Biochemist: The target is a bacterial CGGC domain-containing protein: MAKIAVLYCKKVKDHSCIACAKCYKGMAEKNGEYGRHDEIELVAMTDCGDCPGLVVPRVKVVSETAKNLDREIDTLHLGTCVKLAMETAKCPIDFDHLKPILENKFGIEVVLGTHAY

The starting binder is an antibody Fv: VH: EVQLVQSGAEVKKPGSSVKVSCKASGYTFTDFFMHWVRQAPGQGLEWIGEIIPGSGNTNYNQKFKDRATLTVDKSTSTAYMELSSLRSEDTAVYYCARDLGVLPDGKVDIIWGQGTLVTVSS VL: DIQMTQSPSSVSASVGDRVTITCKASQGKIYGPAWYQQKPGKSPKLLIYAGNYFASGVPSRFSDSGSGTDFTLTISSLQPEDFATYFCQQDYSSPVTFGGGTKVEIK

A model of the two together, with the target as the first chain:
């Protein structure tokens, strides 16, 4: 059982990805990066806080909230929408730079990607 | 630019309380945990606790849990640390510090206030 | 609680020397500390967050290394402005804890 949180791109969700339906489908089908888990418990979904991104403080709030609910997360997925935004230079955040910071500070695994395209 | 400006030095008697303020500017106050740390003269740093201004939720170092109270006033972007039942060993510089941020250029920051000297003496 | 044991407590060195400061966590799966510089009468300044993530304006002569419980801050070529006290800090586990400090004195 993986207790996961998802961090999605605020700009994409507001304009392109209505109600995160692709993420829910991906969890149900175990497609894309969700396939790495045998079972999934979704604990929280949050956004990046807009560009240039408030990822660290947002993940801190998620982590502390999850602990208070006795559902401490072990994996943070950055959404496929974040991945696409980074690949198209719409998001200035470097995942290779960000991943170790988050893993070091919060003791979690950080995965780039969620559902399949 | 991010700034944390603290209230001025205080002289207190044993058994009394002190309340130190920390006014934040240059960032969205509710987005970051605020830490409180103290440093006795010639000594190292000791963490008192943290607060997330958005909800007011706190985590305390167990050593201070019964005497320290962390609060915020969101309307003024100000964090407060109150320490009660003061003793001479509470004489220290008290700091607020904003938790880790990652800047657009990939650099990191943790921003500290200038410190507030609290002297506890008879 | 995770205790951070820092050594040496002080070092006296000349300009150009390599200075090494160590920090050991008492337990746990700490992946790296934050490192701070503090000059007399000033608040601490972040130098490096674990794994060589630098604060703005930190010279390249500063680096950190280590894994598990043993970590090192290195100043590759000491400069006059590096006279200060240095602290390590872990924030992986509550409560946040700091090393005892290393005072670097320049001859």
């Amino acid at each position: 059982m993986a207790k996961i949180a998802v961090l999605y791109c605020k700009k994409v969700k507001d304009h392109s990805c209505i109600a995160c339906a692709k993420c829910y489908k991906g969890m149900a089908e175990k497609n894309g990066e969700y396939g790495r888990h045998d079972e999934i418990e979704l604990v929280a979904m949050t956004d990046c806080g807009d560009c240039p991104g408030l990822v660290v403080p947002r993940v801190k709030v998620v982590s502390e909230t999850a602990k208070n609910l006795d559902r401490e997360i072990d994996t943070l997925h950055l959404g496929t929408c974040v991945k696409l935004a980074m690949e198209t230079a719409k998001c200035p955040i470097d995942f290779d730079h960000l991943k170790p910071i988050l893993e070091n500070k919060f003791g979690i695994e950080v995965v780039l990607g969620t559902h399949a395209y | 630019e991010v700034q944390l400006v603290q209230s001025g030095a205080e002289v207190k008697k044993p058994g009394s309380s002190v309340k130190v303020s920390c006014k934040a500017s240059g960032y969205t106050f509710t987005d970051f945990f605020m830490h409180w740390v103290r440093q006795a003269p010639g000594q190292g740093l000791e963490w008192i606790g943290e607060i997330i201004p958005g909800s007011g939720n706190t985590n305390y170092n167990q050593k201070f849990k019964d005497r320290a109270t962390l609060t915020v006033d969101k309307s003024t972007s100000t964090a407060y640390m109150e320490l009660s039942s003061l003793r001479s060993e509470d004489t220290a510089v008290y700091y607020c510090a904003r938790d880790l941020g990652v800047l657009p250029d990939g650099k990191v920051d943790i921003i500290w206030g200038q410190g507030t000297l609290v002297t506890v003496s008879s | 609680d995770i205790q951070m044991t820092q050594s040496p407590s002080s070092v006296s060195a000349s300009v150009g020397d390599r200075v090494t400061i160590t920090c050991k966590a008492s337990q746990g799966k700490i992946y790296g500390p934050a490192w701070y510089q503090q000059k007399p009468g000033k608040s601490p300044k972040l130098l490096i967050y674990a794994g060589n993530y630098f604060a703005s304006g930190v010279p390249s002569r500063f680096s950190d290394s280590g894994s598990g419980t043993d970590f090192t801050l290195t100043i590759s070529s000491l400069q006059p402005e590096d006279f200060a006290t240095y602290f390590c800090q872990q924030d992986y586990s509550s409560p946040v804890t700091f090393g005892g400090g290393t005072k670097v004195e320049i001859k």

Where do they meet?

Structural biologist: On a mostly helical surface, within target stretches G53 to K67 and D96 to G107, where hydrophobic patches lie among charged side chains. Heavy and light chain residues carry H: and L:, target residues have no prefix, and numbering is sequential along each chain. All structures and binding effects here are computed, not measured.

Biochemist: Is H:I52->Q expected to increase affinity?

Structural biologist: Yes, an increase is expected, and this becomes the working design. In CDR-H2, glutamine rests against V61 as isoleucine does, while H:V102 gains contact with L98. A polar tip may suit the charged surroundings better, though no new hydrogen bond supports that.

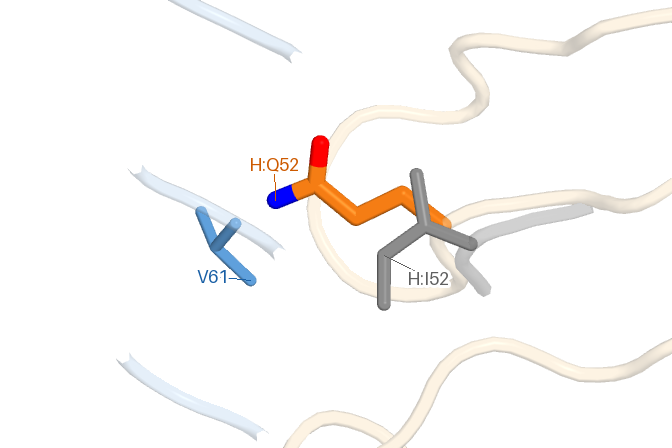
H:I52->Q beside V61, with the old side chain gray, the new one orange and the target blue. The close-ups each come from a single predicted structure, whose polar contacts are dashed; the text follows the consensus of the predictions, so the two can differ.

Biochemist: What is the expected affinity change for H:F32->M?

Structural biologist: A large decrease. This CDR-H1 phenylalanine covers L54 and P57, and the methionine variant has no reliable placement on the target. A flexible chain probably replaces the flat ring poorly.

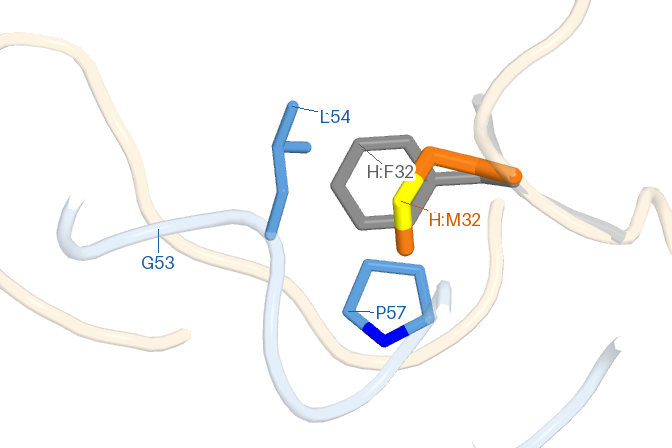
H:F32->M laid onto the earlier design's pose, with G53, L54 and P57.

Biochemist: How does H:F33->I bind compared with the working design?

Structural biologist: Far more weakly, by prediction. This neighbouring ring spans K60, V61 and E64, and with isoleucine the binding mode is uncertain. A shorter, branched side chain may not reach across that helical face.

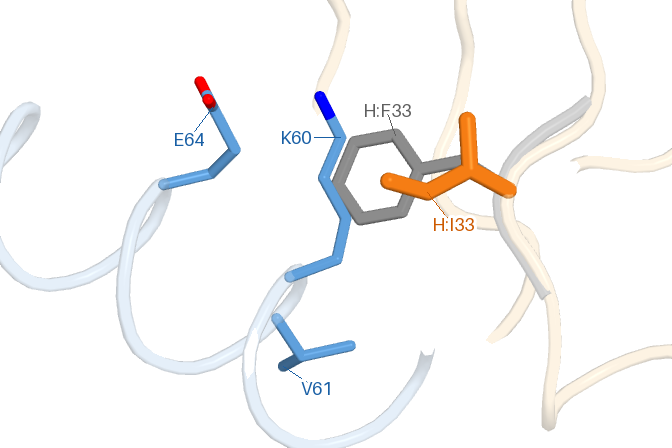
H:F33->I laid onto the earlier design's pose, with K60, V61 and E64.

Biochemist: In brief, what follows from L:Y49->F?

Structural biologist: A steep predicted decline. This framework tyrosine lies against I101, and removing just its hydroxyl leaves no convincing complex. That suggests a polar role, which the I101 contact alone doesn't explain.

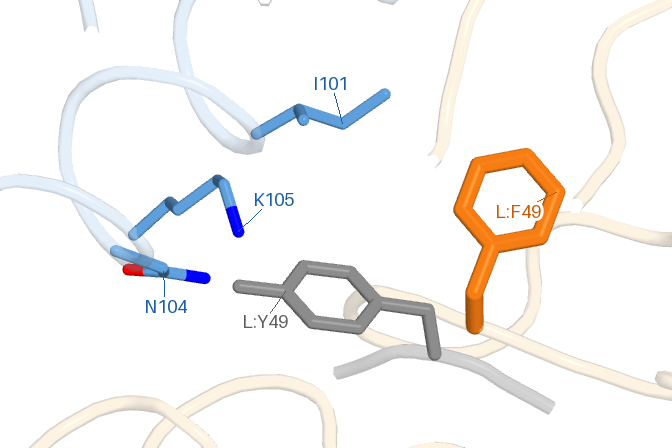
L:Y49->F with I101, N104 and K105.

Biochemist: Should L:D91->W raise affinity?

Structural biologist: No, a large decrease is expected. The CDR-L3 aspartate forms a salt bridge with K105, whereas the tryptophan variant cannot be placed with confidence. Lost charge, added bulk or both could be responsible.

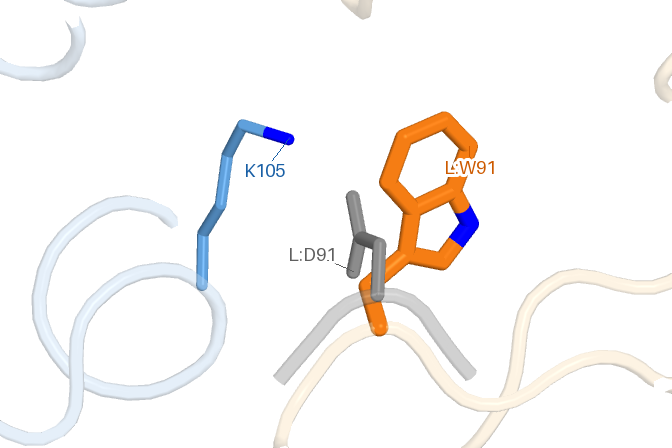
L:D91->W with K105.

Biochemist: What change in affinity comes with H:N59->D?

Structural biologist: A large computed drop. The CDR-H2 asparagine hydrogen-bonds to E64, but aspartate holds no consistent contact, plausibly because it cannot donate that bond and repels the glutamate. H:D99 gains a salt bridge with K60, yet H:L100 leaves K105 and H:V102 leaves L98.

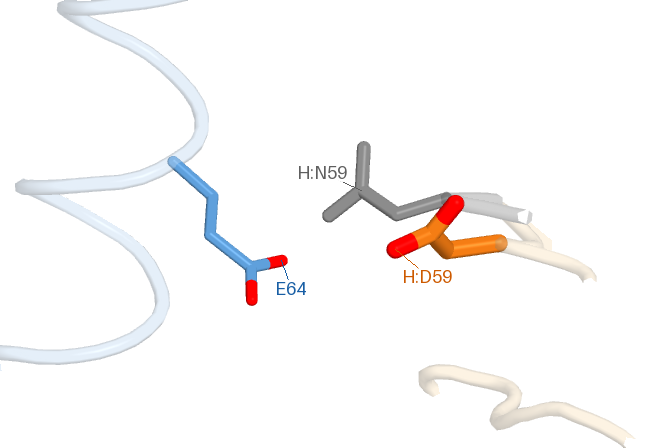
H:N59->D with E64.

Biochemist: How does H:F33->Y compare with the working design?

Structural biologist: It is predicted to bind much more weakly. Phenylalanine's fit against K60, V61 and E64 gives way to an uncertain arrangement. The ring survives, so the added hydroxyl seems poorly tolerated.

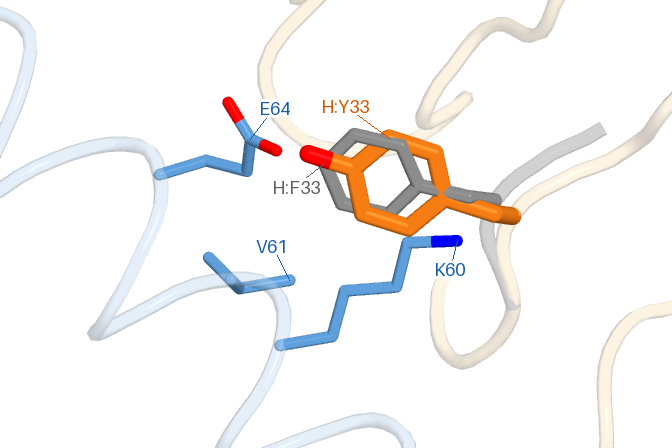
H:F33->Y with K60, V61 and E64.

Biochemist: Your short verdict on H:F32->V?

Structural biologist: A sharp modelled decline, with no dependable pose. Valine is hydrophobic, but probably too short to cover L54 and P57 as the ring does.

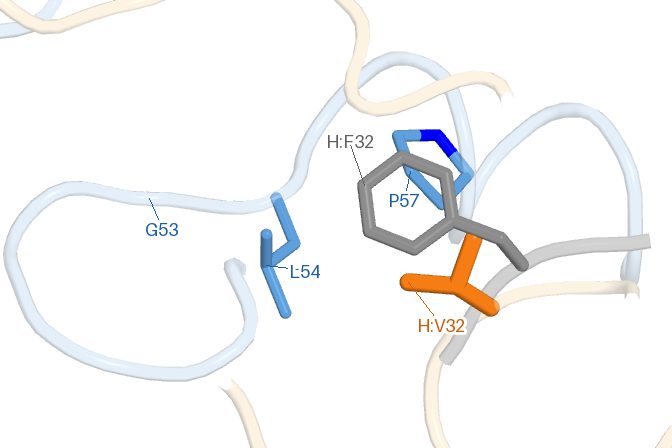
H:F32->V with G53, L54 and P57.

Biochemist: Is H:V102->T expected to tighten binding?

Structural biologist: No, much weaker binding is expected. In CDR-H3, valine sits against L98, while the similarly shaped threonine instead hydrogen-bonds to the G53 backbone. H:D31 gains a salt bridge with R58 and L:Y31 meets P100, but H:L100 loses K105 and L:Y53 loses P100. The hydroxyl may draw the interface into a poorer arrangement.

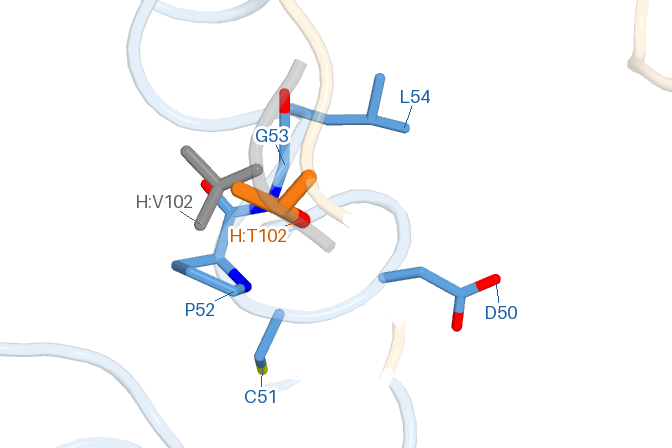
H:V102->T, with the old binder laid onto the new pose, beside target residues D50 to L54.

Biochemist: What is the expected effect of L:Y92->R?

Structural biologist: An increase in predicted affinity, so it joins H:I52->Q in the working design. The CDR-L3 tyrosine contacts G107, while arginine lies along both F106 and G107. L:Y49 also gains a hydrogen bond to N104. No salt bridge appears, so arginine's reach may matter more than its charge.

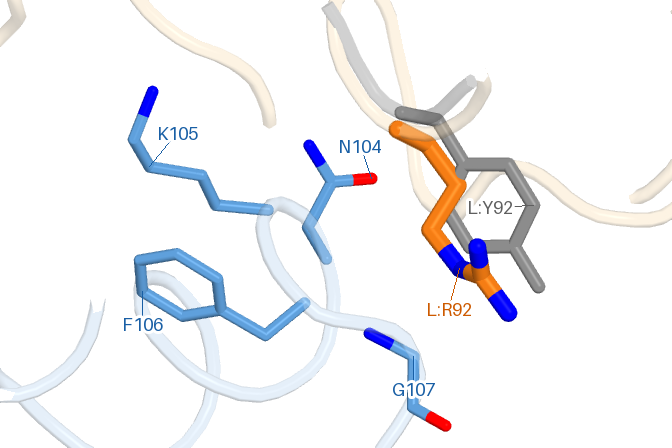
L:Y92->R with N104, K105, F106 and G107.

Biochemist: With that arginine present, how does H:F33->Y compare?

Structural biologist: Predicted binding is again far weaker. This time tyrosine keeps the contacts with K60, V61 and E64, although H:V102 loses L98. The local contacts don't explain so large a penalty.

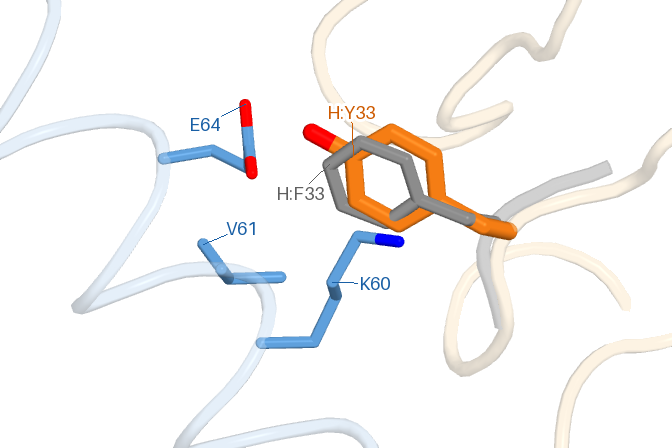
H:F33->Y in the design carrying L:R92, with K60, V61 and E64.

Biochemist: In a word or two, L:I30->F?

Structural biologist: Predicted improvement, and the working design takes it on. Either side chain at this CDR-L1 position only grazes N104. However, L:Y31 gains a hydrogen bond to E103, and L:Y49 and L:A50 settle against N104. The ring may act indirectly, by positioning its neighbours.

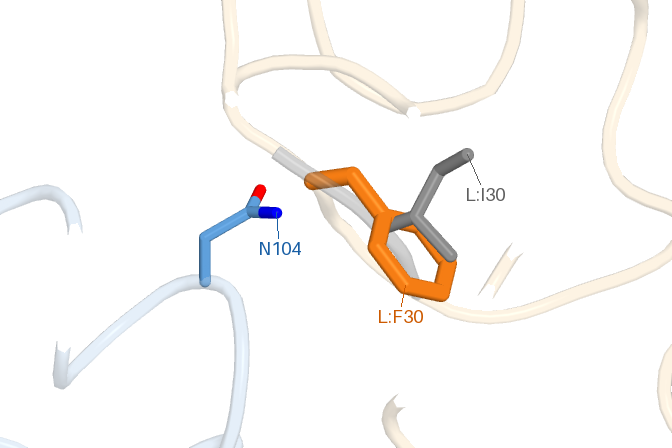
L:I30->F with N104.

Biochemist: Should H:F32->T increase affinity?

Structural biologist: No, a large decrease is expected, and no trustworthy pose emerges. Small, polar threonine seems a poor substitute for a ring over the nonpolar L54 and P57.

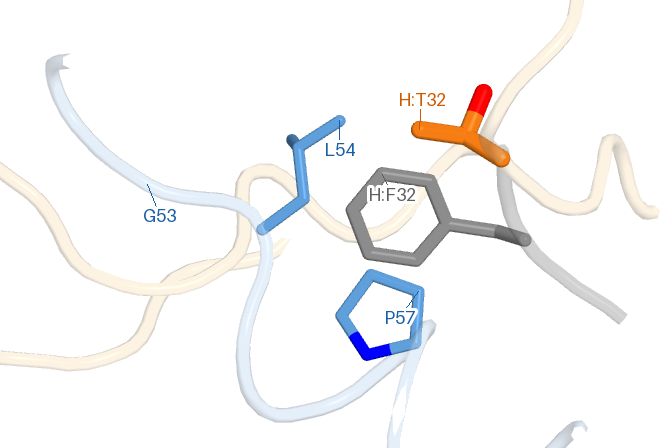
H:F32->T with G53, L54 and P57.

Biochemist: What affinity change is expected for L:Y31->K?

Structural biologist: None to speak of, so the working design keeps tyrosine. Lysine preserves this CDR-L1 position's packing against P100 and N104 and its backbone hydrogen bond to N104. A salt bridge replaces the hydrogen bond to E103, while L:Y49 loses its packing against N104. The cost of taking charges out of water may offset the new pairing.

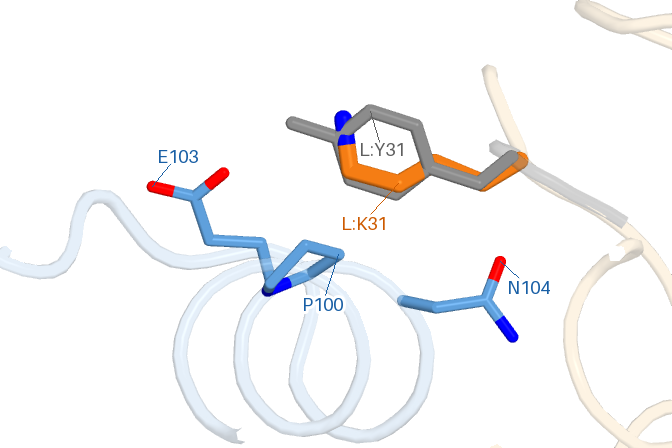
L:Y31->K with P100, E103 and N104.

Biochemist: How does L:Y31->L bind by comparison?

Structural biologist: About as well as the working design, by prediction, and it isn't adopted. Leucine retains the P100 and N104 contacts, including the backbone bond, but the E103 bond goes, as does L:Y49's packing against N104. Bonding to E103 therefore looks dispensable.

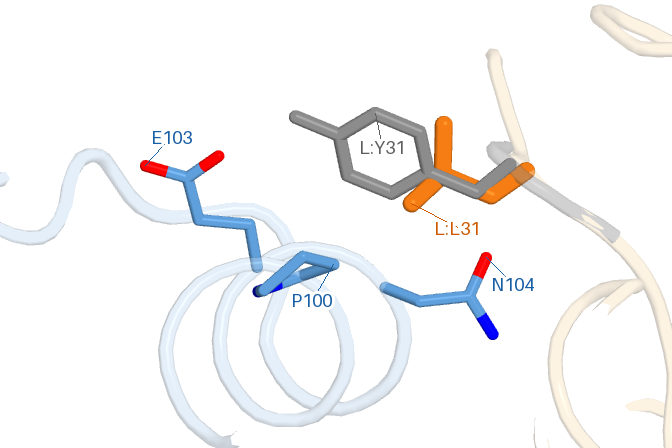
L:Y31->L with P100, E103 and N104.

Biochemist: Briefly, what is the consequence of H:G106->H?

Structural biologist: Essentially none is predicted, so glycine stays. Histidine keeps this CDR-H3 position's backbone hydrogen bond to target H97, adds packing against D94 and H97, and hydrogen-bonds to D94. L:Y49 again loses its packing against N104, so gains and losses may cancel.

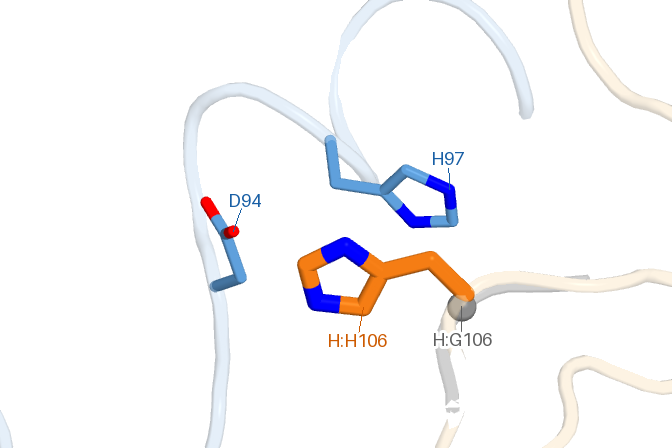
H:G106->H with target residues D94 and H97.

Biochemist: Which design comes out best overall?

Structural biologist: The one combining H:I52->Q, L:Y92->R and L:I30->F. It is predicted to bind far better than the start, with a confidently modelled interface: VH: EVQLVQSGAEVKKPGSSVKVSCKASGYTFTDFFMHWVRQAPGQGLEWIGEIQPGSGNTNYNQKFKDRATLTVDKSTSTAYMELSSLRSEDTAVYYCARDLGVLPDGKVDIIWGQGTLVTVSS VL: DIQMTQSPSSVSASVGDRVTITCKASQGKFYGPAWYQQKPGKSPKLLIYAGNYFASGVPSRFSDSGSGTDFTLTISSLQPEDFATYFCQQDRSSPVTFGGGTKVEIK

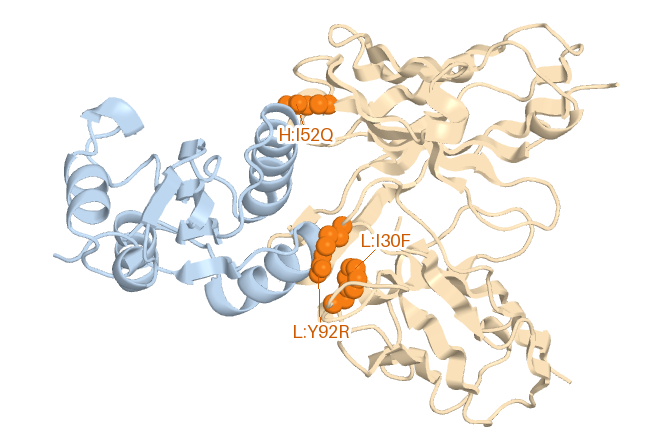
The whole final complex, with the target pale blue, the binder pale orange and the side chains that differ from the start as orange spheres.

Biochemist: What does this target want from a binder?

Structural biologist: On the heavy chain, the predictions favor phenylalanines: H:F32 over L54 and P57, and H:F33 across K60, V61 and E64. They also favor glutamine at H:52 beside V61, a neutral hydrogen-bond donor at H:59 facing E64, and a nonpolar side chain at H:102 against L98. Acidic residues meet the target's lysines, H:E50 pairing with K60, and H:D99 and L:D91 with K105.

On the light chain, they favor arginine at L:92 along K105 to G107, phenylalanine in a supporting role at L:30, and tyrosine at L:49, which in the final model hydrogen-bonds to N104 and the K105 backbone. L:31 and H:106 tolerate the alternatives tried, all of which keep their backbone bonds.

The predictions argue against replacing either CDR-H1 phenylalanine, putting an acid at H:59, or trading L:D91's charge for bulk. Even a single hydroxyl matters: adding one at H:33 or H:102, or removing it at L:49, sharply weakens predicted binding.